User: My target is an immunity repressor from an unclassified Caudoviricetes virus, possibly just one domain of it.

Target: MSEYTSAEFDEARRILREAADLIETRGWARFMFETSEGEHCTLGAIRQSADGSIYETRKSAAATSLVAKELRDRGFKGDAERDYSWVTDDEYRREAENFDLVTDWNDADERAAEEVVRLLREAGRG

Starting minibinder: QLPRFLGHRPKTEREEFIAQMFLYRDALESGDPEAIRAAREAFDALNDDYRERLLEEARRRRAR

The two are predicted to dock like this:
């Protein structure tokens, strides 16, 4: 029940390209969706571009899933000790996994803004 | 009374944050304006508190 359509992924890719532009022009943040100066983390930029807010919707969840897939394809592994069995809805469990993977990646000490912009543009191509 | 998507109460602040994110998603799908407002307020309050703790922890790590 949780698969996105081709049209939803097309919209998700557009959202990711807009999120990349947003971070490139307004700045990048760790640990928070948006700073008082208008900087965004990866998820904050996605949510802002999808819906103009910090809340997750089906649109931003689809876009986030593309970023998470790209990170997994690159071999980025989340925290293996995290257990998601506490989330019993299959779609929400996957979204929780994606949320943690992307935030862990964004918030890493070694992360740089240009890496985030590149990731968003690569996940958003097509 | 647990939300439909939880197997047990969240055990950590991270789990609480994620659970509130999904409570907002369920409120949106319900279409009930009062449920949406309540879930938004709950998420906003938790988000402000959680993000402040993450920032403080990061500052402590860099100071070491």
């Amino acid at each position: 029940m949780s698969e996105y359509t081709s049209a939803e992924f097309d919209e998700a890719r557009r959202i990711l390209r807009e999120a990349a532009d947003l971070i490139e022009t307004r700045g990048w943040a760790r640990f928070m969706f948006e700073t008082s100066e208008g900087e965004h983390c990866t998820l904050g930029a996605i949510r802002q571009s999808a819906d103009g807010s910090i809340y997750e919707t089906r649109k931003s969840a689809a876009a986030t899933s593309l970023v998470a897939k790209e990170l997994r394809d690159r071999g980025f592994k989340g925290d293996a000790e995290r257990d998601y069995s506490w989330v019993t809805d299959d779609e929400y469990r996957r979204e929780a996994e994606n949320f943690d993977l992307v935030t862990d990646w964004n918030d890493a000490d070694e992360r740089a803004a240009e890496e985030v912009v590149r990731l968003l543009r690569e996940a958003g191509r097509g | 009374q647990l939300p439909r998507f939880l197997g047990h109460r969240p055990k950590t602040e991270r789990e609480e944050f994620i659970a509130q994110m999904f409570l907002y998603r369920d409120a949106l799908e319900s279409g009930d304006p009062e449920a949406i407002r309540a879930a938004r307020e709950a998420f906003d309050a938790l988000n402000d508190d959680y993000r402040e703790r993450l920032l403080e922890e990061a500052r402590r790590r860099r100071a070491r």

How does the binder sit?

Model: The structures and binding changes described here all come from computation, not experiment. The binder's opening loop runs along target W86 and T88, making backbone hydrogen bonds. Its first helix lays F17, I18, M21 and F22 across a surface including target W86, Y92 and F99, flanked by salt bridges from binder R14 and R25. Its second helix covers target F31, M32, F33 and Y55.

User: What does L6F+R40T+R62N do?

Model: Computed binding goes down sharply. Binder F6 still meets target W86, but the shorter T40 hardly reaches target Y55. Binder R25 also loses packing against target E56 and T57, so the damage may extend beyond the substituted positions.

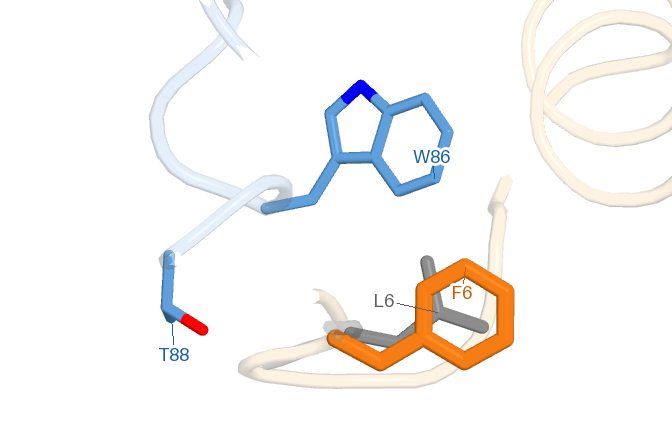
L6F beside target W86 and T88, with the old side chain gray, the new one orange and target residues blue. Each close-up shows one of several predicted models, with close polar atoms joined by dashes; the discussion ignores those that don't recur across predictions.

User: And L6M+E16A+L55R?

Model: Computed binding goes up, making this mutant the running best. Binder M6 keeps target W86, R55 keeps target F31 and M32, and position 16 stays off the interface. Binder A19 newly touches W86, but the contacts single out no cause.

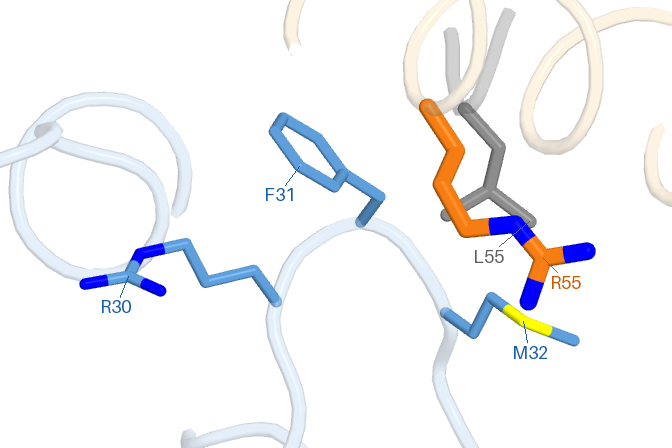
L55R with target R30, F31 and M32.

User: Building on that, what about H8K+D26E+R51Q?

Model: This mutant sends computed binding down. Binder K8 and E26 preserve their predecessors' contacts. In the running best, R51 hydrogen-bonds to target F31's backbone and pairs with target D107, whereas neutral Q51 only rests against target M32. That is the clearest change, though not an isolated one.

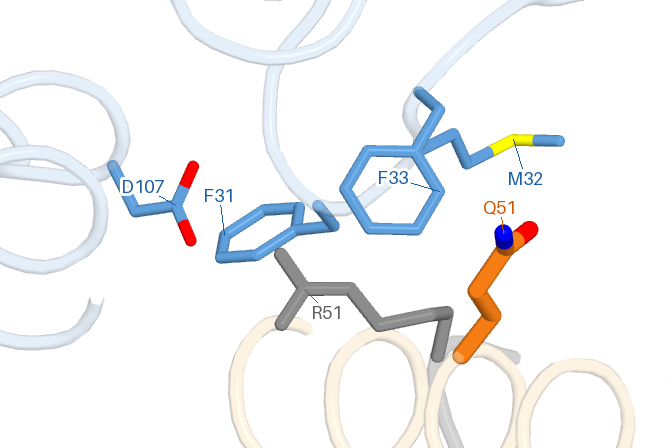
R51Q with target F31, M32, F33 and D107.

User: How does H8K+E13A+E57D fare?

Model: Computed binding holds steady, so the running best stays. Binder K8 adds a salt bridge to target D83, while R4 loses a backbone hydrogen bond to target T88, perhaps offsetting it. Positions 13 and 57 have no lasting target contact either way.

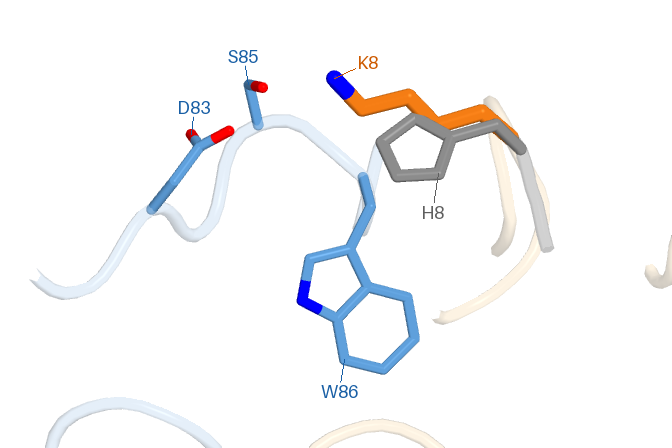
H8K with target D83, S85 and W86.

User: What about R4H+R40K+R51Q?

Model: Down goes computed binding. Binder K40 still reaches target Y55, but H4 gives up the salt bridge to target D89, and Q51 the one to D107. Shedding these positive charges together may be costly against so acidic a target.

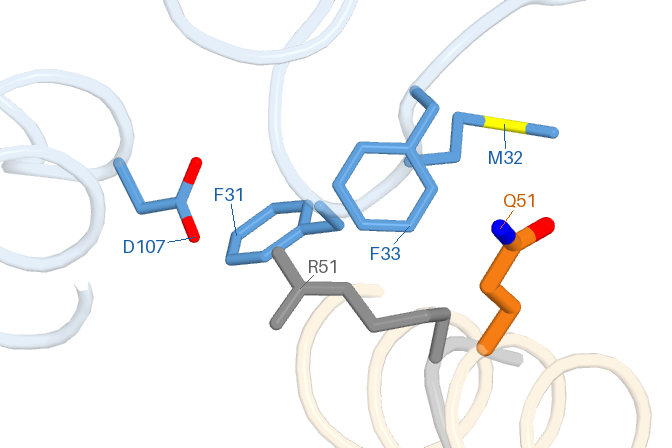
R51Q beside target F31, M32, F33 and D107.

User: And Y24K+R25Y+F43I?

Model: Computed binding goes far down, and no reliable placement emerges. Previously, binder Y24 and F43 both met target Y55, while R25 paired with target E56 and E95. Removing those rings and that charge together probably undermines the site.

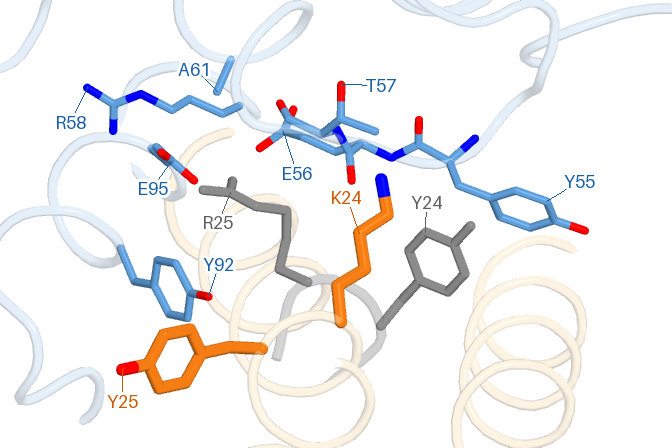
R25Y and Y24K overlaid on the earlier pose, with target Y55, E56, R58, Y92 and E95.

User: What happens with M6Y+E15Q+F17L?

Model: There is a steep drop in computed binding. Binder Y6 and Q15 retain target W86. F17, however, lay against target F33 and F99, and L17 merely grazes F99. Leucine is probably too small to span those rings.

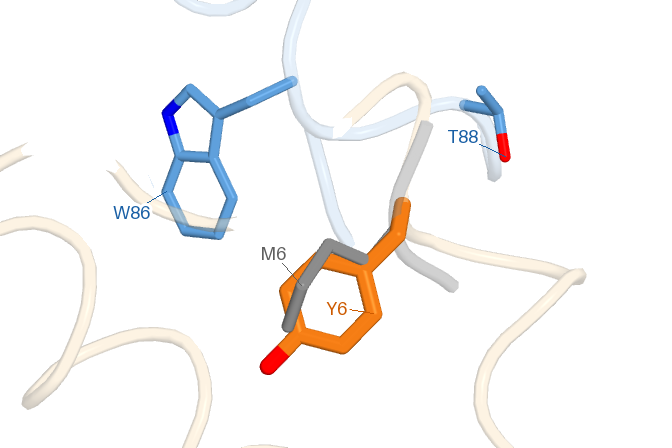
M6Y with target W86 and T88.

User: How about R14M+L28F+F43P?

Model: Computed binding goes down heavily, and the binder's position becomes uncertain. Methionine cannot reproduce R14's salt bridges to target D100 and D104. Proline removes F43's ring from target F33, I54 and Y55, and may distort the helix. Binder L28 was only peripheral.

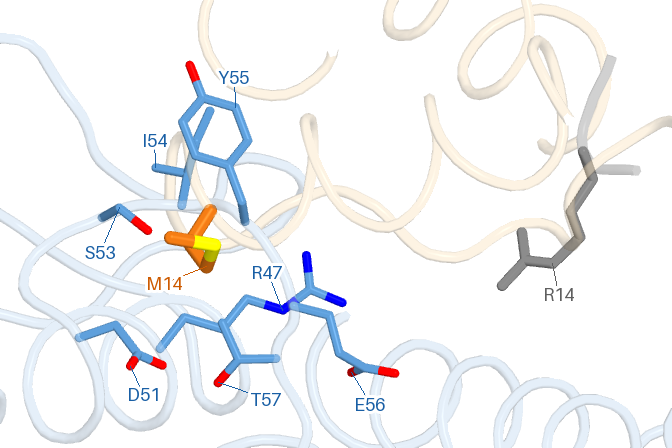
R14M overlaid on the earlier pose, with target R47, I54, Y55 and E56 among the residues drawn.

User: And F5L+E15Y+F17L?

Model: The mutant takes computed binding a long way down. Binder L5 loses F5's contact with target Y92 and its hydrogen bonds to T88, while G7 loses its bond to W86. Y15 gains a hydrogen bond to target D83's backbone, but L17 again lets go of F33.

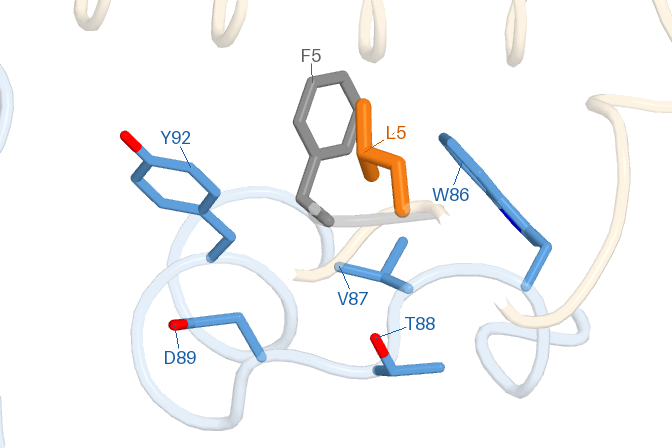
F5L with target W86, V87, T88, D89 and Y92.

User: What does P10S+M21L+R55V give?

Model: Computed binding goes down markedly, and the binder shifts. L21 retains target E56 and F99, but short V55 no longer reaches target F31 or M32, and S10 loses proline's faint contact with W86. Loop bonds to target T88 also break, suggesting a wider disturbance.

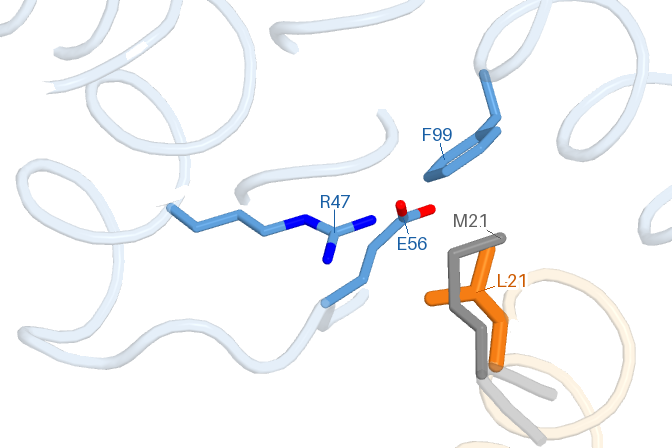
M21L with target R47, E56 and F99.

User: What about F5R+L28Q+R62K?

Model: It moves computed binding down. Binder R5 keeps the backbone bonds to target T88 and pairs with D89, but R4 loses that same partner. K62 drops R62's salt bridge to target D109, and Q28 stays marginal. Binder F17 also leaves target F99, which may contribute.

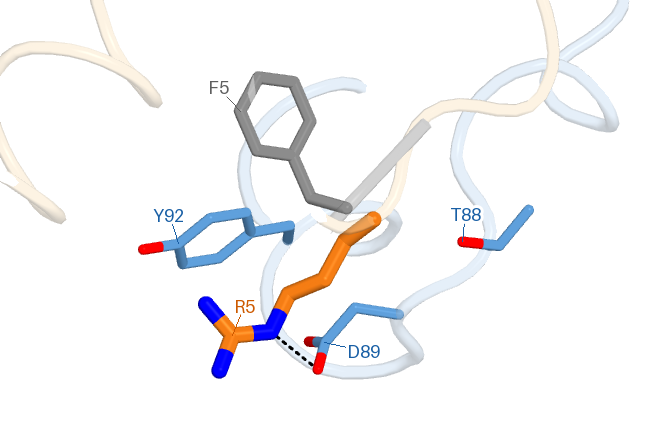
F5R with target T88, D89 and Y92.

User: And R14N+M21H+D44I?

Model: Computed binding goes down severely, with no dependable arrangement predicted. Asparagine lacks R14's charge for target D100, histidine is more polar than the M21 that met target F99, and isoleucine cannot make D44's hydrogen bond to target Y55. Any could matter.

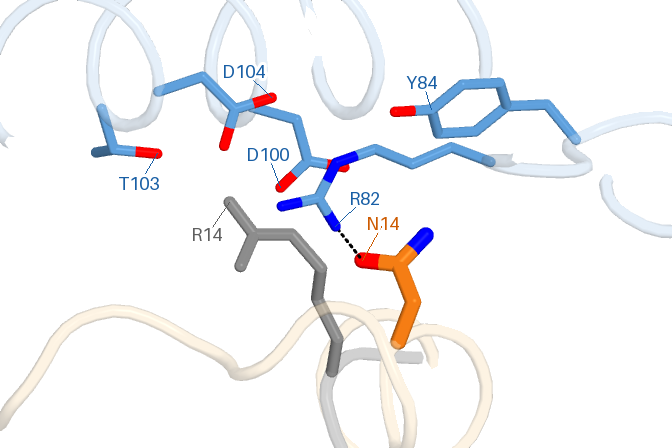
R14N with target R82, Y84, D100, T103 and D104.

User: How does Y24L+D26E+R51F do?

Model: Computed binding is essentially unchanged, and the running best stands. Binder L24 keeps target Y55, and E26 keeps the hydrogen bond to Y92. F51 loses the D107 salt bridge but lies against target F31, M32 and F33, so nonpolar contact may compensate.

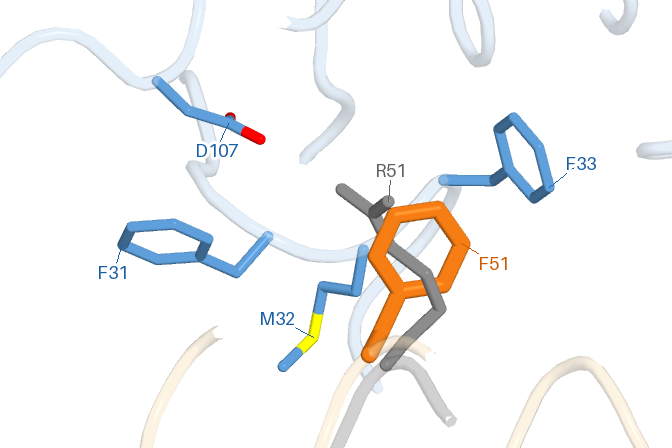
R51F with target F31, M32, F33 and D107.

User: And M6L+Y24T+R51E?

Model: Computed binding stays about level, so nothing is carried forward. Binder L6 and T24 maintain contact with target W86 and Y55 respectively. E51 reverses the charge and touches only target M32, suggesting that the D107 salt bridge is dispensable.

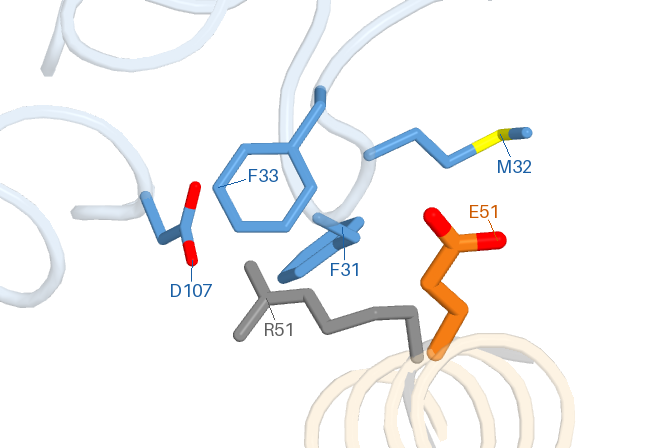
R51E with target F31, M32, F33 and D107.

User: What about F43K+N47Y+R51Q?

Model: Here computed binding goes down. Binder K43 keeps target Y55 but loses F33 and I54. Y47 now reaches both, and Q51 hydrogen-bonds to F33's backbone, yet these apparently cannot replace a phenylalanine in that nonpolar patch.

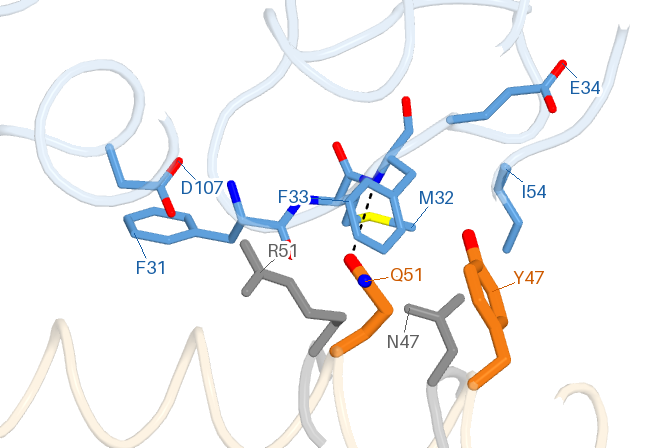
R51Q and N47Y with target F31, M32, F33, I54 and D107.

User: And E15Q+F22Y+R25V?

Model: Computed binding goes down substantially. Binder Q15 keeps target W86, and Y22 adds hydrogen bonds to the target backbone at Y92 and A96. Short, uncharged V25 still touches Y92 but forfeits the salt bridges to E56 and E95, the likeliest cost.

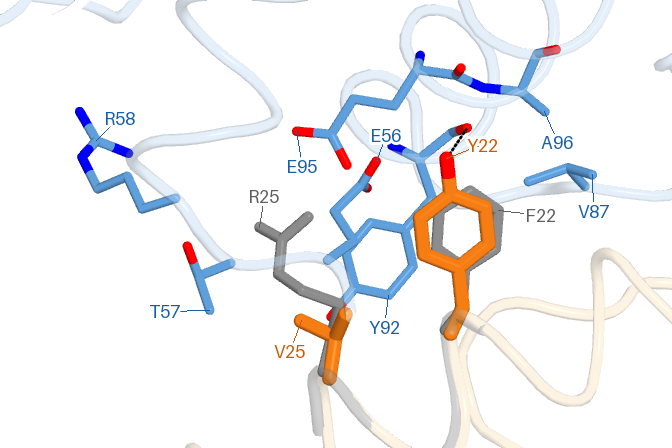
F22Y and R25V with target E56, T57, Y92, E95 and A96.

User: What does Y24T+R51Q+R53Y do?

Model: Computed binding goes up, and this becomes the running best. Binder T24 still meets target Y55, Q51 trades F31 and D107 for M32, and position 53 stays off the interface. Binder R4 gains a hydrogen bond to target Y92. The contacts don't clearly explain the rise, but Q51 is evidently tolerable, so it need not have caused the earlier declines.

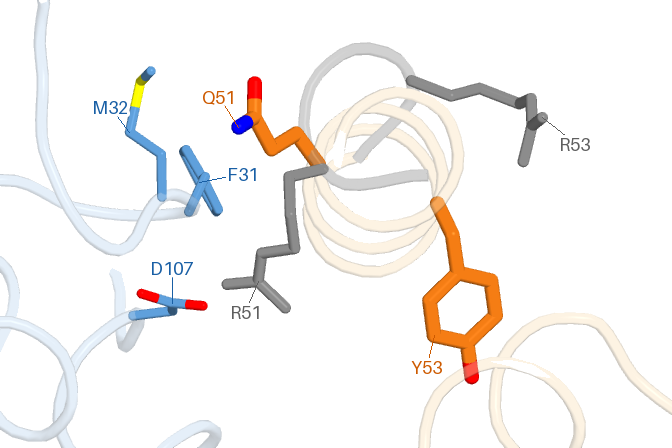
R51Q and R53Y with target F31, M32 and D107.

User: Which design comes out best overall?

Model: That last mutant, carrying L6M+E16A+Y24T+R51Q+R53Y+L55R. Its predicted binding is far above the start's, with a confidently modelled interface.

Final design: QLPRFMGHRPKTEREAFIAQMFLTRDALESGDPEAIRAAREAFDALNDDYQEYLREEARRRRAR

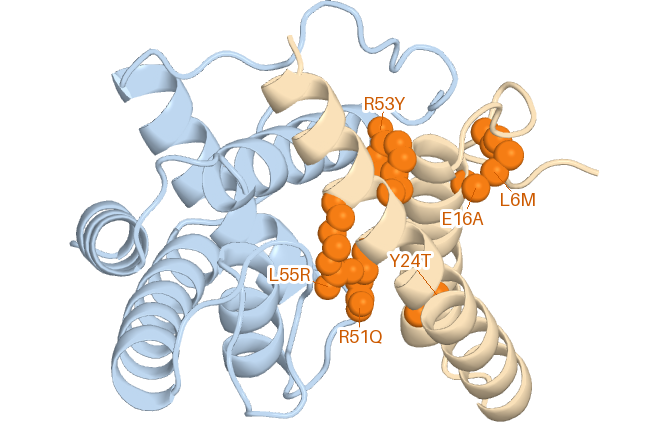
The whole final complex, with the target pale blue, the binder pale orange and side chains that differ from the start as orange spheres.

User: So what does this target want from a binder?

Model: Substitutions came in groups, so single-position lessons are inferences. The predictions favor aromatic rings at binder F17 and F43, against target F33, F99 and Y55, supported by nonpolar I18, M21 and F22. They favor long, positive side chains at binder 14 and 25, facing target D100 and E56/E95. They also favor a loop that keeps F5 by target Y92 and its backbone bonded to W86 and T88, plus a side chain at binder 55 long enough to reach target F31.

Binder positions 24 and 51 look more forgiving. The changes to avoid are shrinking F17, replacing F43, removing the charge of R14 or R25, and loosening the loop, since each accompanies lower computed binding.